# A nanobody against SecB: substitutions at the interface

The starting design is a 117-residue nanobody (VHH) that sets all three of its CDR loops against the bacterial export chaperone SecB (preprotein translocase subunit SecB, from Gammaproteobacteria). All structures and binding effects here are computed rather than measured.

Target sequence: MKIQLKSNKVLFLQFFPIDHDVEVSEVEIKNQDHFSFDLEVSFPTQKNHKLFTVTTQATLAQKDQYLLQIIFSSEFETNKIIDTKFKASKFPYINAPAIAYPFFRATIATILINSGWEPYYLPSVNFEKLYNEKIGV

Starting design: QVQLQESGGGLVQPGGSLRLSCAASGSTLIRFSMGWYRQAPGKQRELVAAISIPGDTDYADSVKGRFTISRDNAKNTVYLQMNSLKPEDTAVYYCTADSKYRGLDYWGQGTQVTVSS

The two are predicted to dock like this:
């Protein structure tokens, strides 16, 4: 089974300057450096039997500069119809996120540079470790 | 802290329709995978429908073609449109918001749906 990244989209972006503590969604964000990361893998069950999506999201705060929240969607295509064996495999949960993450990182850096802020390069993520801690058996 | 409140349940005749709503407070639903579960008396709780963050849907076989899950991120609300209702659809329906990587799993208190003549 081979996978190919087909497209990326920003699904949500919240971005504004900060100089004090703020409350965003369910989380109080201190006016301090902060990075958090989350991801989700989803499979359409009705049509495109060769497509699946990796959704990444991050909250990034830099003290006295900005708060950025982003949700980023990466669509992948397989060379064969997605079956139960593939959905249970590590490919959609390790390999696909690892392919998507550089684009996610670049998107955030590009937003910051084009908005007049210094670029921020997201830390490396060990997707195999993350999978084993959160999903794996 | 996320709170989920279901509404739209009630008594309906076989073949009828209901629309369930799930309103969230305390967080933006766009950050979560959302779902509807149901539990009939004496049965285990079962997944009815789910919608991922990008909008991919999944349905239990027993409801495919009759039920539609949707989300309105501007209203912070998730819906379940239930058409062609059958007596076996009688259950308490629960809204859920889930994030596996964050270990978050929120549940509403449920709304009763009763399908009978």

Residues are numbered sequentially along each chain, not by an antibody scheme. The site is mostly β-strand. In CDR1, I30 rests on target F12 and I71, while T28 and R31 hydrogen-bond to target S25 and Q57. In CDR2, I53 and P54 cover target E40, T55 and T53, and S52 and D56 hydrogen-bond to target S42. In CDR3, S99 and R102 engage target D38, and Y101 reaches the target helix carrying L130 and K134.

Each variant is built on and compared with the working design, the best one so far.

## 1. G26→A/T57→I

Binder G26 in CDR1 grazes target S25 and E26, and binder T57 in CDR2 just reaches target T45. The G26→A/T57→I variant is predicted to bind the target worse.

The alanine settles against target S25 and E26, the isoleucine forms a backbone hydrogen bond to target T45, and binder K100 meets target I135. These added contacts do not explain the loss. The starting design stays in place.

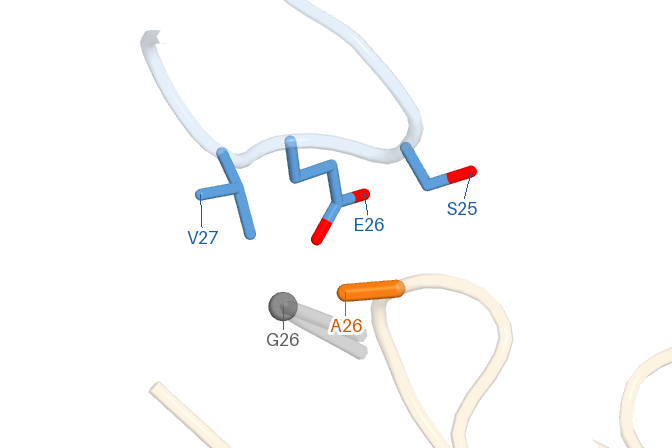
G26→A near target S25, E26 and V27, with the old binder laid onto the new pose, the old residue gray, the new one orange and the target blue. Here and below, any dashes link polar atoms that lie close in one sampled model; only those that persist from model to model count as bonds in the text.

## 2. D56→T

Binder D56 in CDR2 hydrogen-bonds to target S42 and lies against S42, F43 and P44, where a strand runs into a loop. With D56→T, predicted binding goes down.

The variant cannot be placed reliably on the target and is dropped. Threonine is shorter, branched and uncharged, so it may be unable to reproduce the aspartate's hydrogen bond.

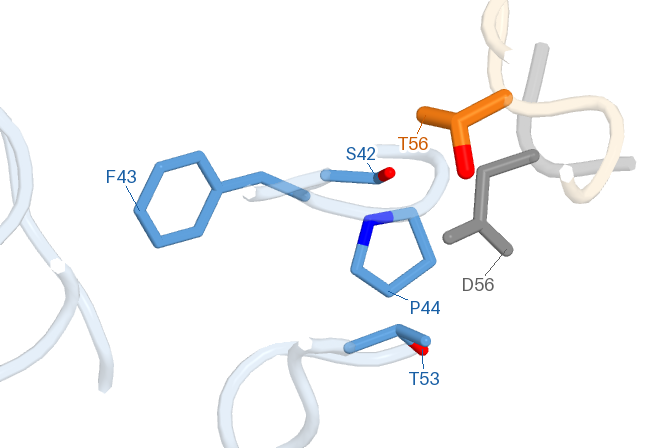
D56→T beside target S42, F43, P44 and T53.

## 3. S99→L/Y101→W

In CDR3, S99 hydrogen-bonds to target D38, and Y101 contacts target D38, L39, L130, K134 and I135. What S99→L/Y101→W does to predicted binding is strengthen it.

The leucine trades the hydrogen bond for packing against target D38, and the tryptophan lies against target L39, L130, Y131 and K134. Its larger ring plausibly fills the mostly nonpolar space between strand and helix better, though neither substitution can be credited alone. Both enter the working design.

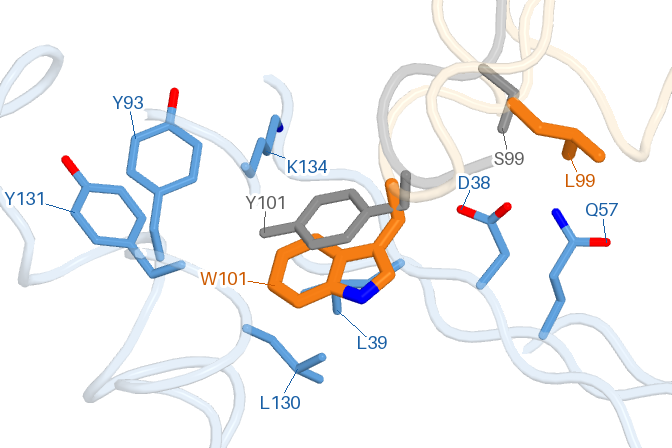
S99→L/Y101→W among target D38, L39, L130, Y131 and K134.

## 4. I30→S/T57→G

Binder I30 in CDR1 sits on the hydrophobic strand residues F12 and I71 of the target, while binder T57 brushes target T45. The I30→S/T57→G variant is predicted to bind far worse.

No dependable model of the complex emerges. Serine probably leaves the hydrophobic patch uncovered, and glycine may loosen CDR2, but their shares cannot be separated. Neither is kept.

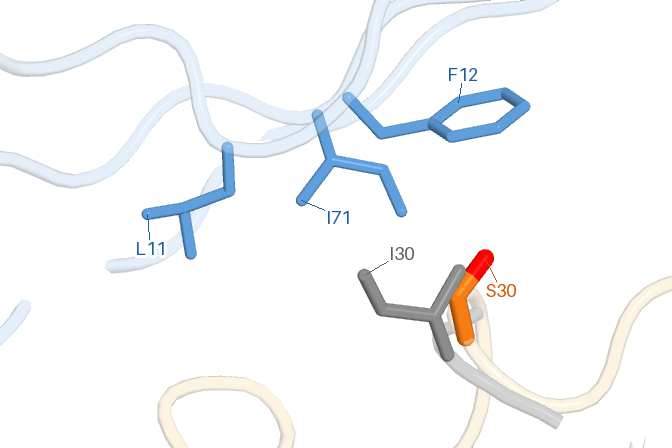
I30→S beside target L11, F12 and I71.

## 5. G26→E/I53→K

Binder G26 lightly touches target E26 and V27. Binder I53 in CDR2 makes a backbone hydrogen bond to target E40 and rests against E40 and T55. With G26→E/I53→K, computed binding goes down sharply.

The binder's position becomes uncertain, and the pair is discarded. Lysine might seem a natural partner for target E40, but it gives up compact nonpolar packing. The new glutamate may also be repelled by target E26.

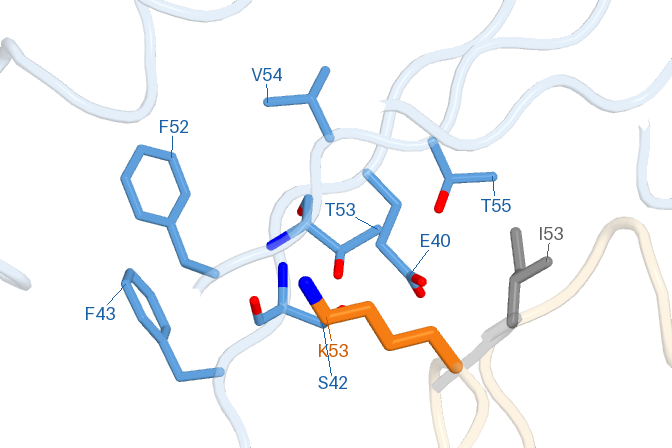
I53→K near target E40, S42, T53 and T55, with the variant laid onto the earlier design's pose.

## 6. I30→Y

Binder I30, on target F12 and I71, becomes a larger aromatic residue. The expected effect of I30→Y is to weaken binding.

Tyrosine touches the same target residues, but neighboring binder R31 loses a hydrogen bond to target Q57. The extra bulk may shift the loop. Isoleucine stays.

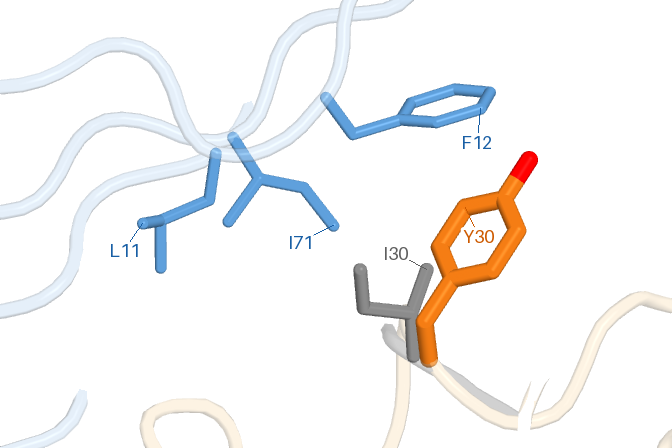
I30→Y beside target L11, F12 and I71.

## 7. I53→G

This substitution removes the side chain that binder I53 lays on target E40 and T55. The I53→G variant is predicted to bind much worse.

It has no well-defined placement and is set aside. Glycine can in principle still make the backbone hydrogen bond, which suggests that the isoleucine side chain matters, through packing or by holding CDR2 in shape.

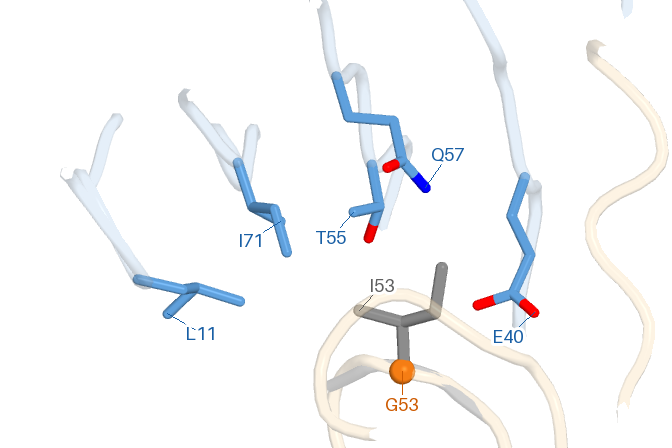
I53→G near target L11, E40, T55 and I71, with the variant laid onto the earlier design's pose.

## 8. S27→E/D56→E

Binder S27 in CDR1 skims target V27, and binder D56 holds target S42, F43 and P44. With S27→E/D56→E, modelled binding goes down.

Binder E27 only grazes target E26, a like charge. Binder E56 keeps target P44 but loses F43 and the hydrogen bond to S42, and binder L99 comes off target D38. Glutamate may be too long for the aspartate's site, though either substitution could be responsible. Neither carries forward.

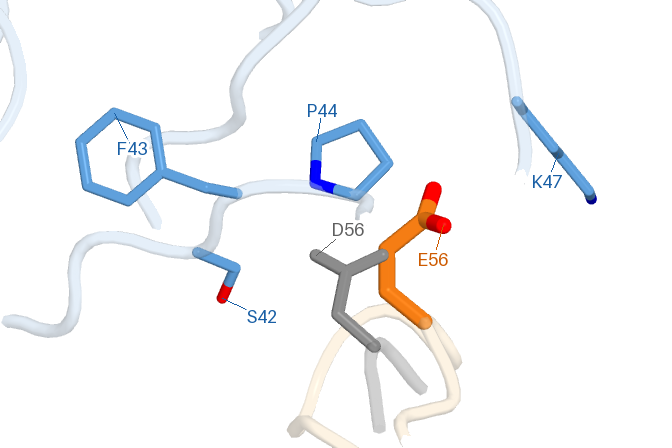
D56→E beside target S42, F43, P44 and K47.

## 9. S27→H/I30→N

Both positions are in CDR1, with S27 at the edge of target V27 and I30 on target F12 and I71. What S27→H/I30→N does to predicted binding is weaken it.

Histidine makes fuller contact with target V27, and binder G26 gains a backbone hydrogen bond to target E26. Asparagine keeps target I71 but loses F12. A polar amide on this hydrophobic patch likely costs more than the peripheral contacts return. The working design is unchanged.

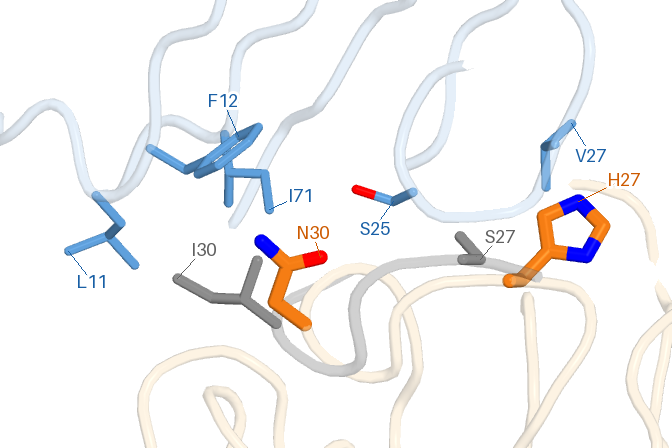
S27→H/I30→N near target F12, S25, V27 and I71.

## 10. D56→L

Binder D56, hydrogen-bonded to target S42, becomes a nonpolar residue of similar shape. The D56→L variant is predicted to bind worse.

Leucine still lies against target S42, F43 and P44, but the hydrogen bond is gone. Shape alone appears insufficient here, and aspartate is retained.

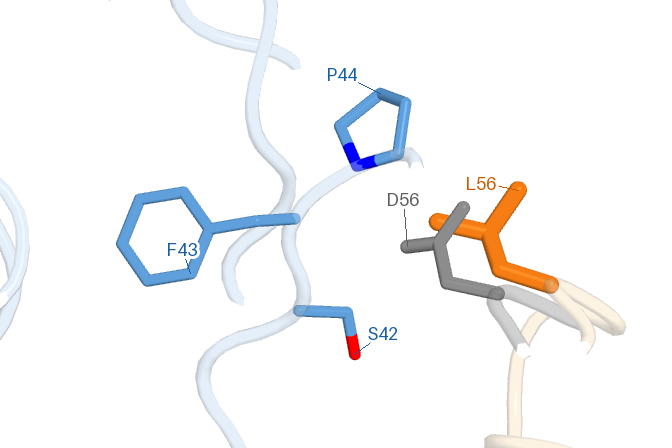
D56→L beside target S42, F43 and P44.

## 11. I53→P

Binder I53 meets target E40 through both a backbone hydrogen bond and packing, and also touches target T55. With I53→P, predicted binding falls steeply.

No reliable bound arrangement is found, and the variant is dropped. Proline has no backbone NH and restricts the loop's shape. Like glycine and lysine, it probably also fails to reproduce the branched side chain's fit.

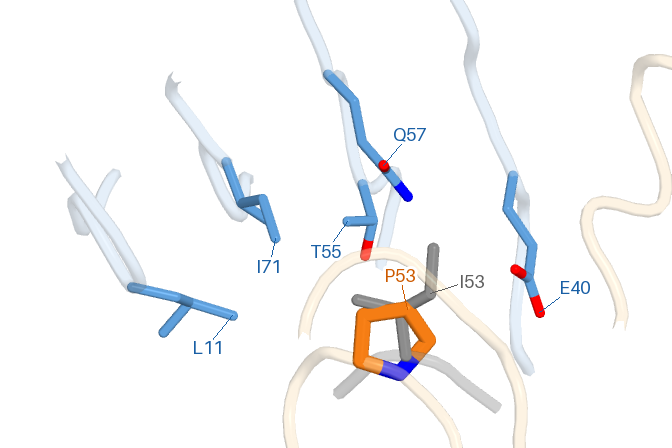
I53→P near target L11, E40, T55 and I71.

## 12. R31→T/P54→R

Binder R31 in CDR1 hydrogen-bonds to target Q57 through backbone and side chain, and binder P54 in CDR2 rests on target T53. The computed effect of R31→T/P54→R is to weaken binding greatly.

The complex is too uncertain to show new contacts. Arginine may crowd the proline's place and relax the CDR2 turn, while threonine may fall short of target Q57. Both are discarded, with the cause unresolved.

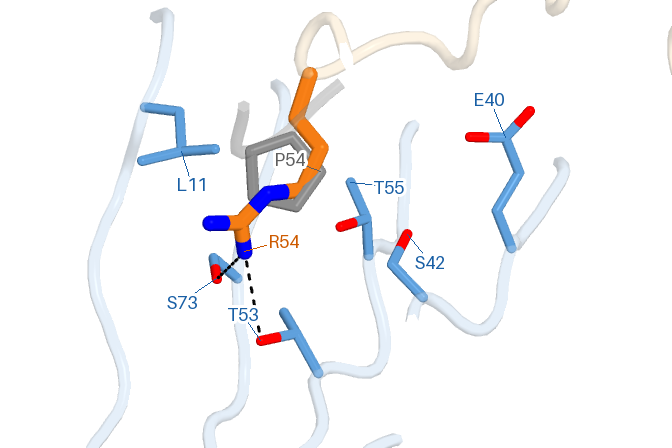
P54→R near target E40, S42, T53 and T55.

## 13. L99→V

Binder L99 in CDR3 lies against target D38. The L99→V variant is expected to bind the target worse.

Valine touches the same residue, so the contacts do not explain the difference. Its shorter, β-branched side chain may fit less closely. Leucine stays.

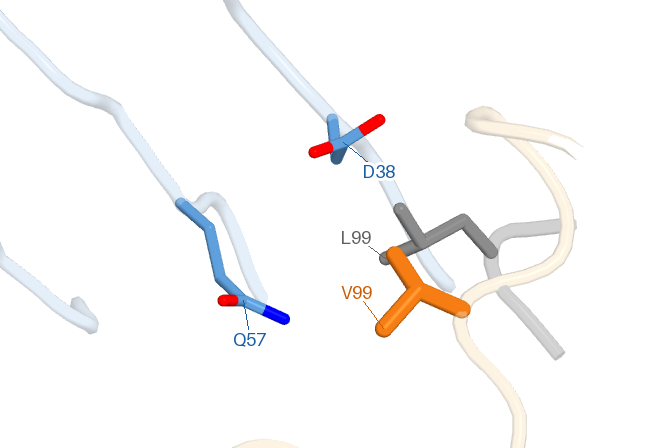
L99→V beside target D38 and Q57.

## 14. S33→V/R102→F

Binder S33 in CDR1 makes slight contact with target E40. Binder R102 in CDR3 hydrogen-bonds to target S36 and lies against target D38 in a salt bridge. With S33→V/R102→F, predicted binding drops a long way.

The binder finds no convincing position, and the pair is not kept. Both substitutions put nonpolar groups beside target carboxylates. Losing the salt bridge is a likely cause, though it is not tested alone.

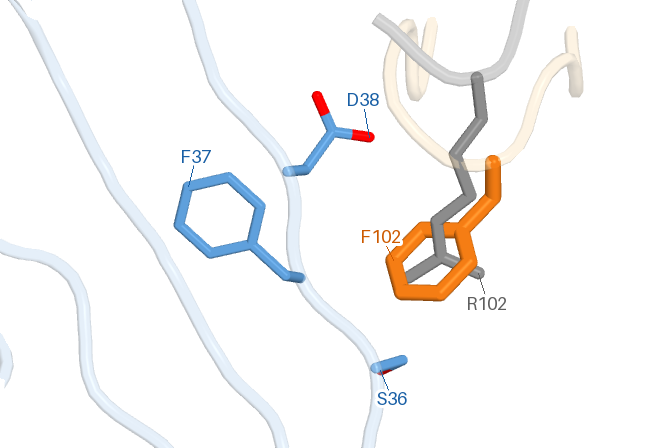
R102→F near target S36, F37 and D38, with the variant laid onto the earlier design's pose.

## 15. R31→F

Binder R31 contacts the target through its backbone and side-chain hydrogen bonds to Q57. What R31→F does to modelled binding is strengthen it.

Phenylalanine keeps the backbone hydrogen bond and spreads across target F12, Q57, Q69 and I71. Binder I53 now reaches target I71, and binder K100 gains a backbone hydrogen bond to target D38 and contact with E40. Binder P54 and W101 lose touch with target T53 and K134, respectively. Covering more of the hydrophobic patch seems to outweigh the arginine's side-chain hydrogen bond. R31→F joins the working design.

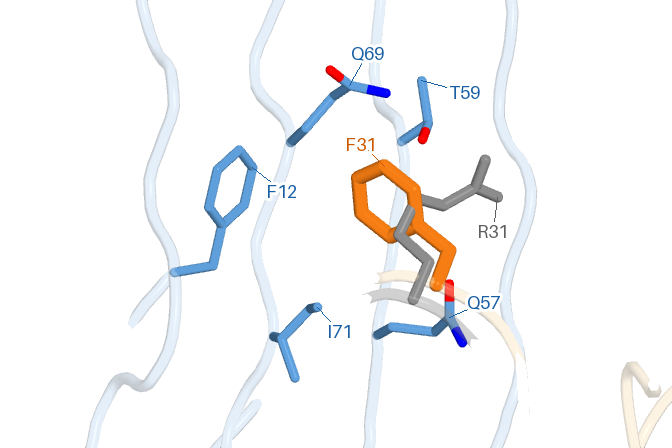
R31→F among target F12, Q57, T59, Q69 and I71.

## 16. T28→L/D98→E

In the working design, T28 in CDR1 only brushes target S25 and V27, and D98 in CDR3 has no lasting contact with the target. The T28→L/D98→E variant is predicted to bind better.

Leucine reaches target F12, while the glutamate still has no steady partner on the target. Binder S33 gains a hydrogen bond to target E40, binder P54 regains target T53, and binder S52 loses its hydrogen bond to target S42. Further burial of target F12 is a plausible reason, although an indirect effect of D98→E cannot be excluded. Both are kept.

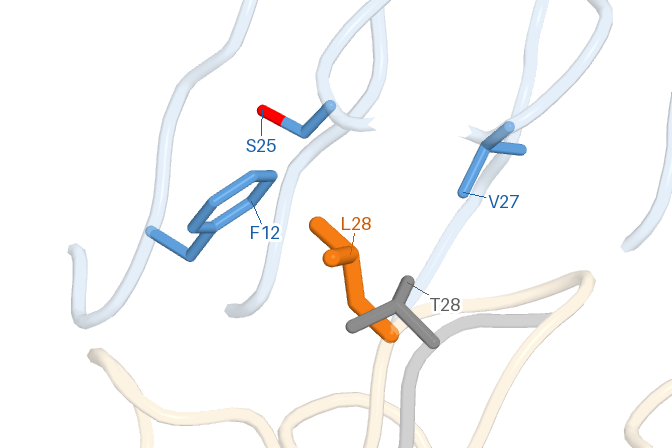
T28→L beside target F12, S25 and V27.

## The final design

Variant 16 is the best design overall. It carries T28→L/R31→F/D98→E/S99→L/Y101→W and is predicted to bind far better than the start, with a confidently modelled interface.

Final sequence: QVQLQESGGGLVQPGGSLRLSCAASGSLLIFFSMGWYRQAPGKQRELVAAISIPGDTDYADSVKGRFTISRDNAKNTVYLQMNSLKPEDTAVYYCTAELKWRGLDYWGQGTQVTVSS

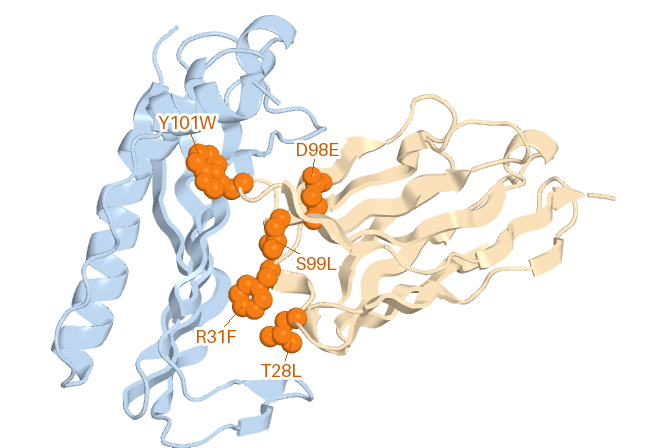
The whole final complex, with the target pale blue, the binder pale orange and side chains that differ from the start as orange spheres.

## What SecB wants from a binder

The predictions favor nonpolar cover over target F12 and I71, supplied by binder L28, I30 and F31. Fit matters as well as hydrophobicity: an aromatic ring helps at position 31, whereas isoleucine does better than tyrosine at 30.

In CDR2, they favor a branched hydrophobic residue at 53, lying on target E40, T55 and I71 with its backbone hydrogen-bonded to E40. Every variant that replaces I53 is predicted to bind far worse. Position 56 does best with aspartate, whose short polar side chain hydrogen-bonds to target S42.

In CDR3, they favor leucine at 99, a large aromatic at 101 and arginine at 102. In the final model, binder W101 lies between target strand residues F37 to L39 and helix residues F127, L130 and K134, and pairs its backbone with that of L39. Binder R102 keeps its salt bridge to target D38.

The predictions argue against replacing binder I53 or D56, or shortening L99 to valine. Paired substitutions also suggest avoiding small polar residues at 30, arginine at 54, and nonpolar replacements for S33 and R102. Extra contacts at the rim, around binder positions 26, 27 and 57, do not guarantee better predicted binding.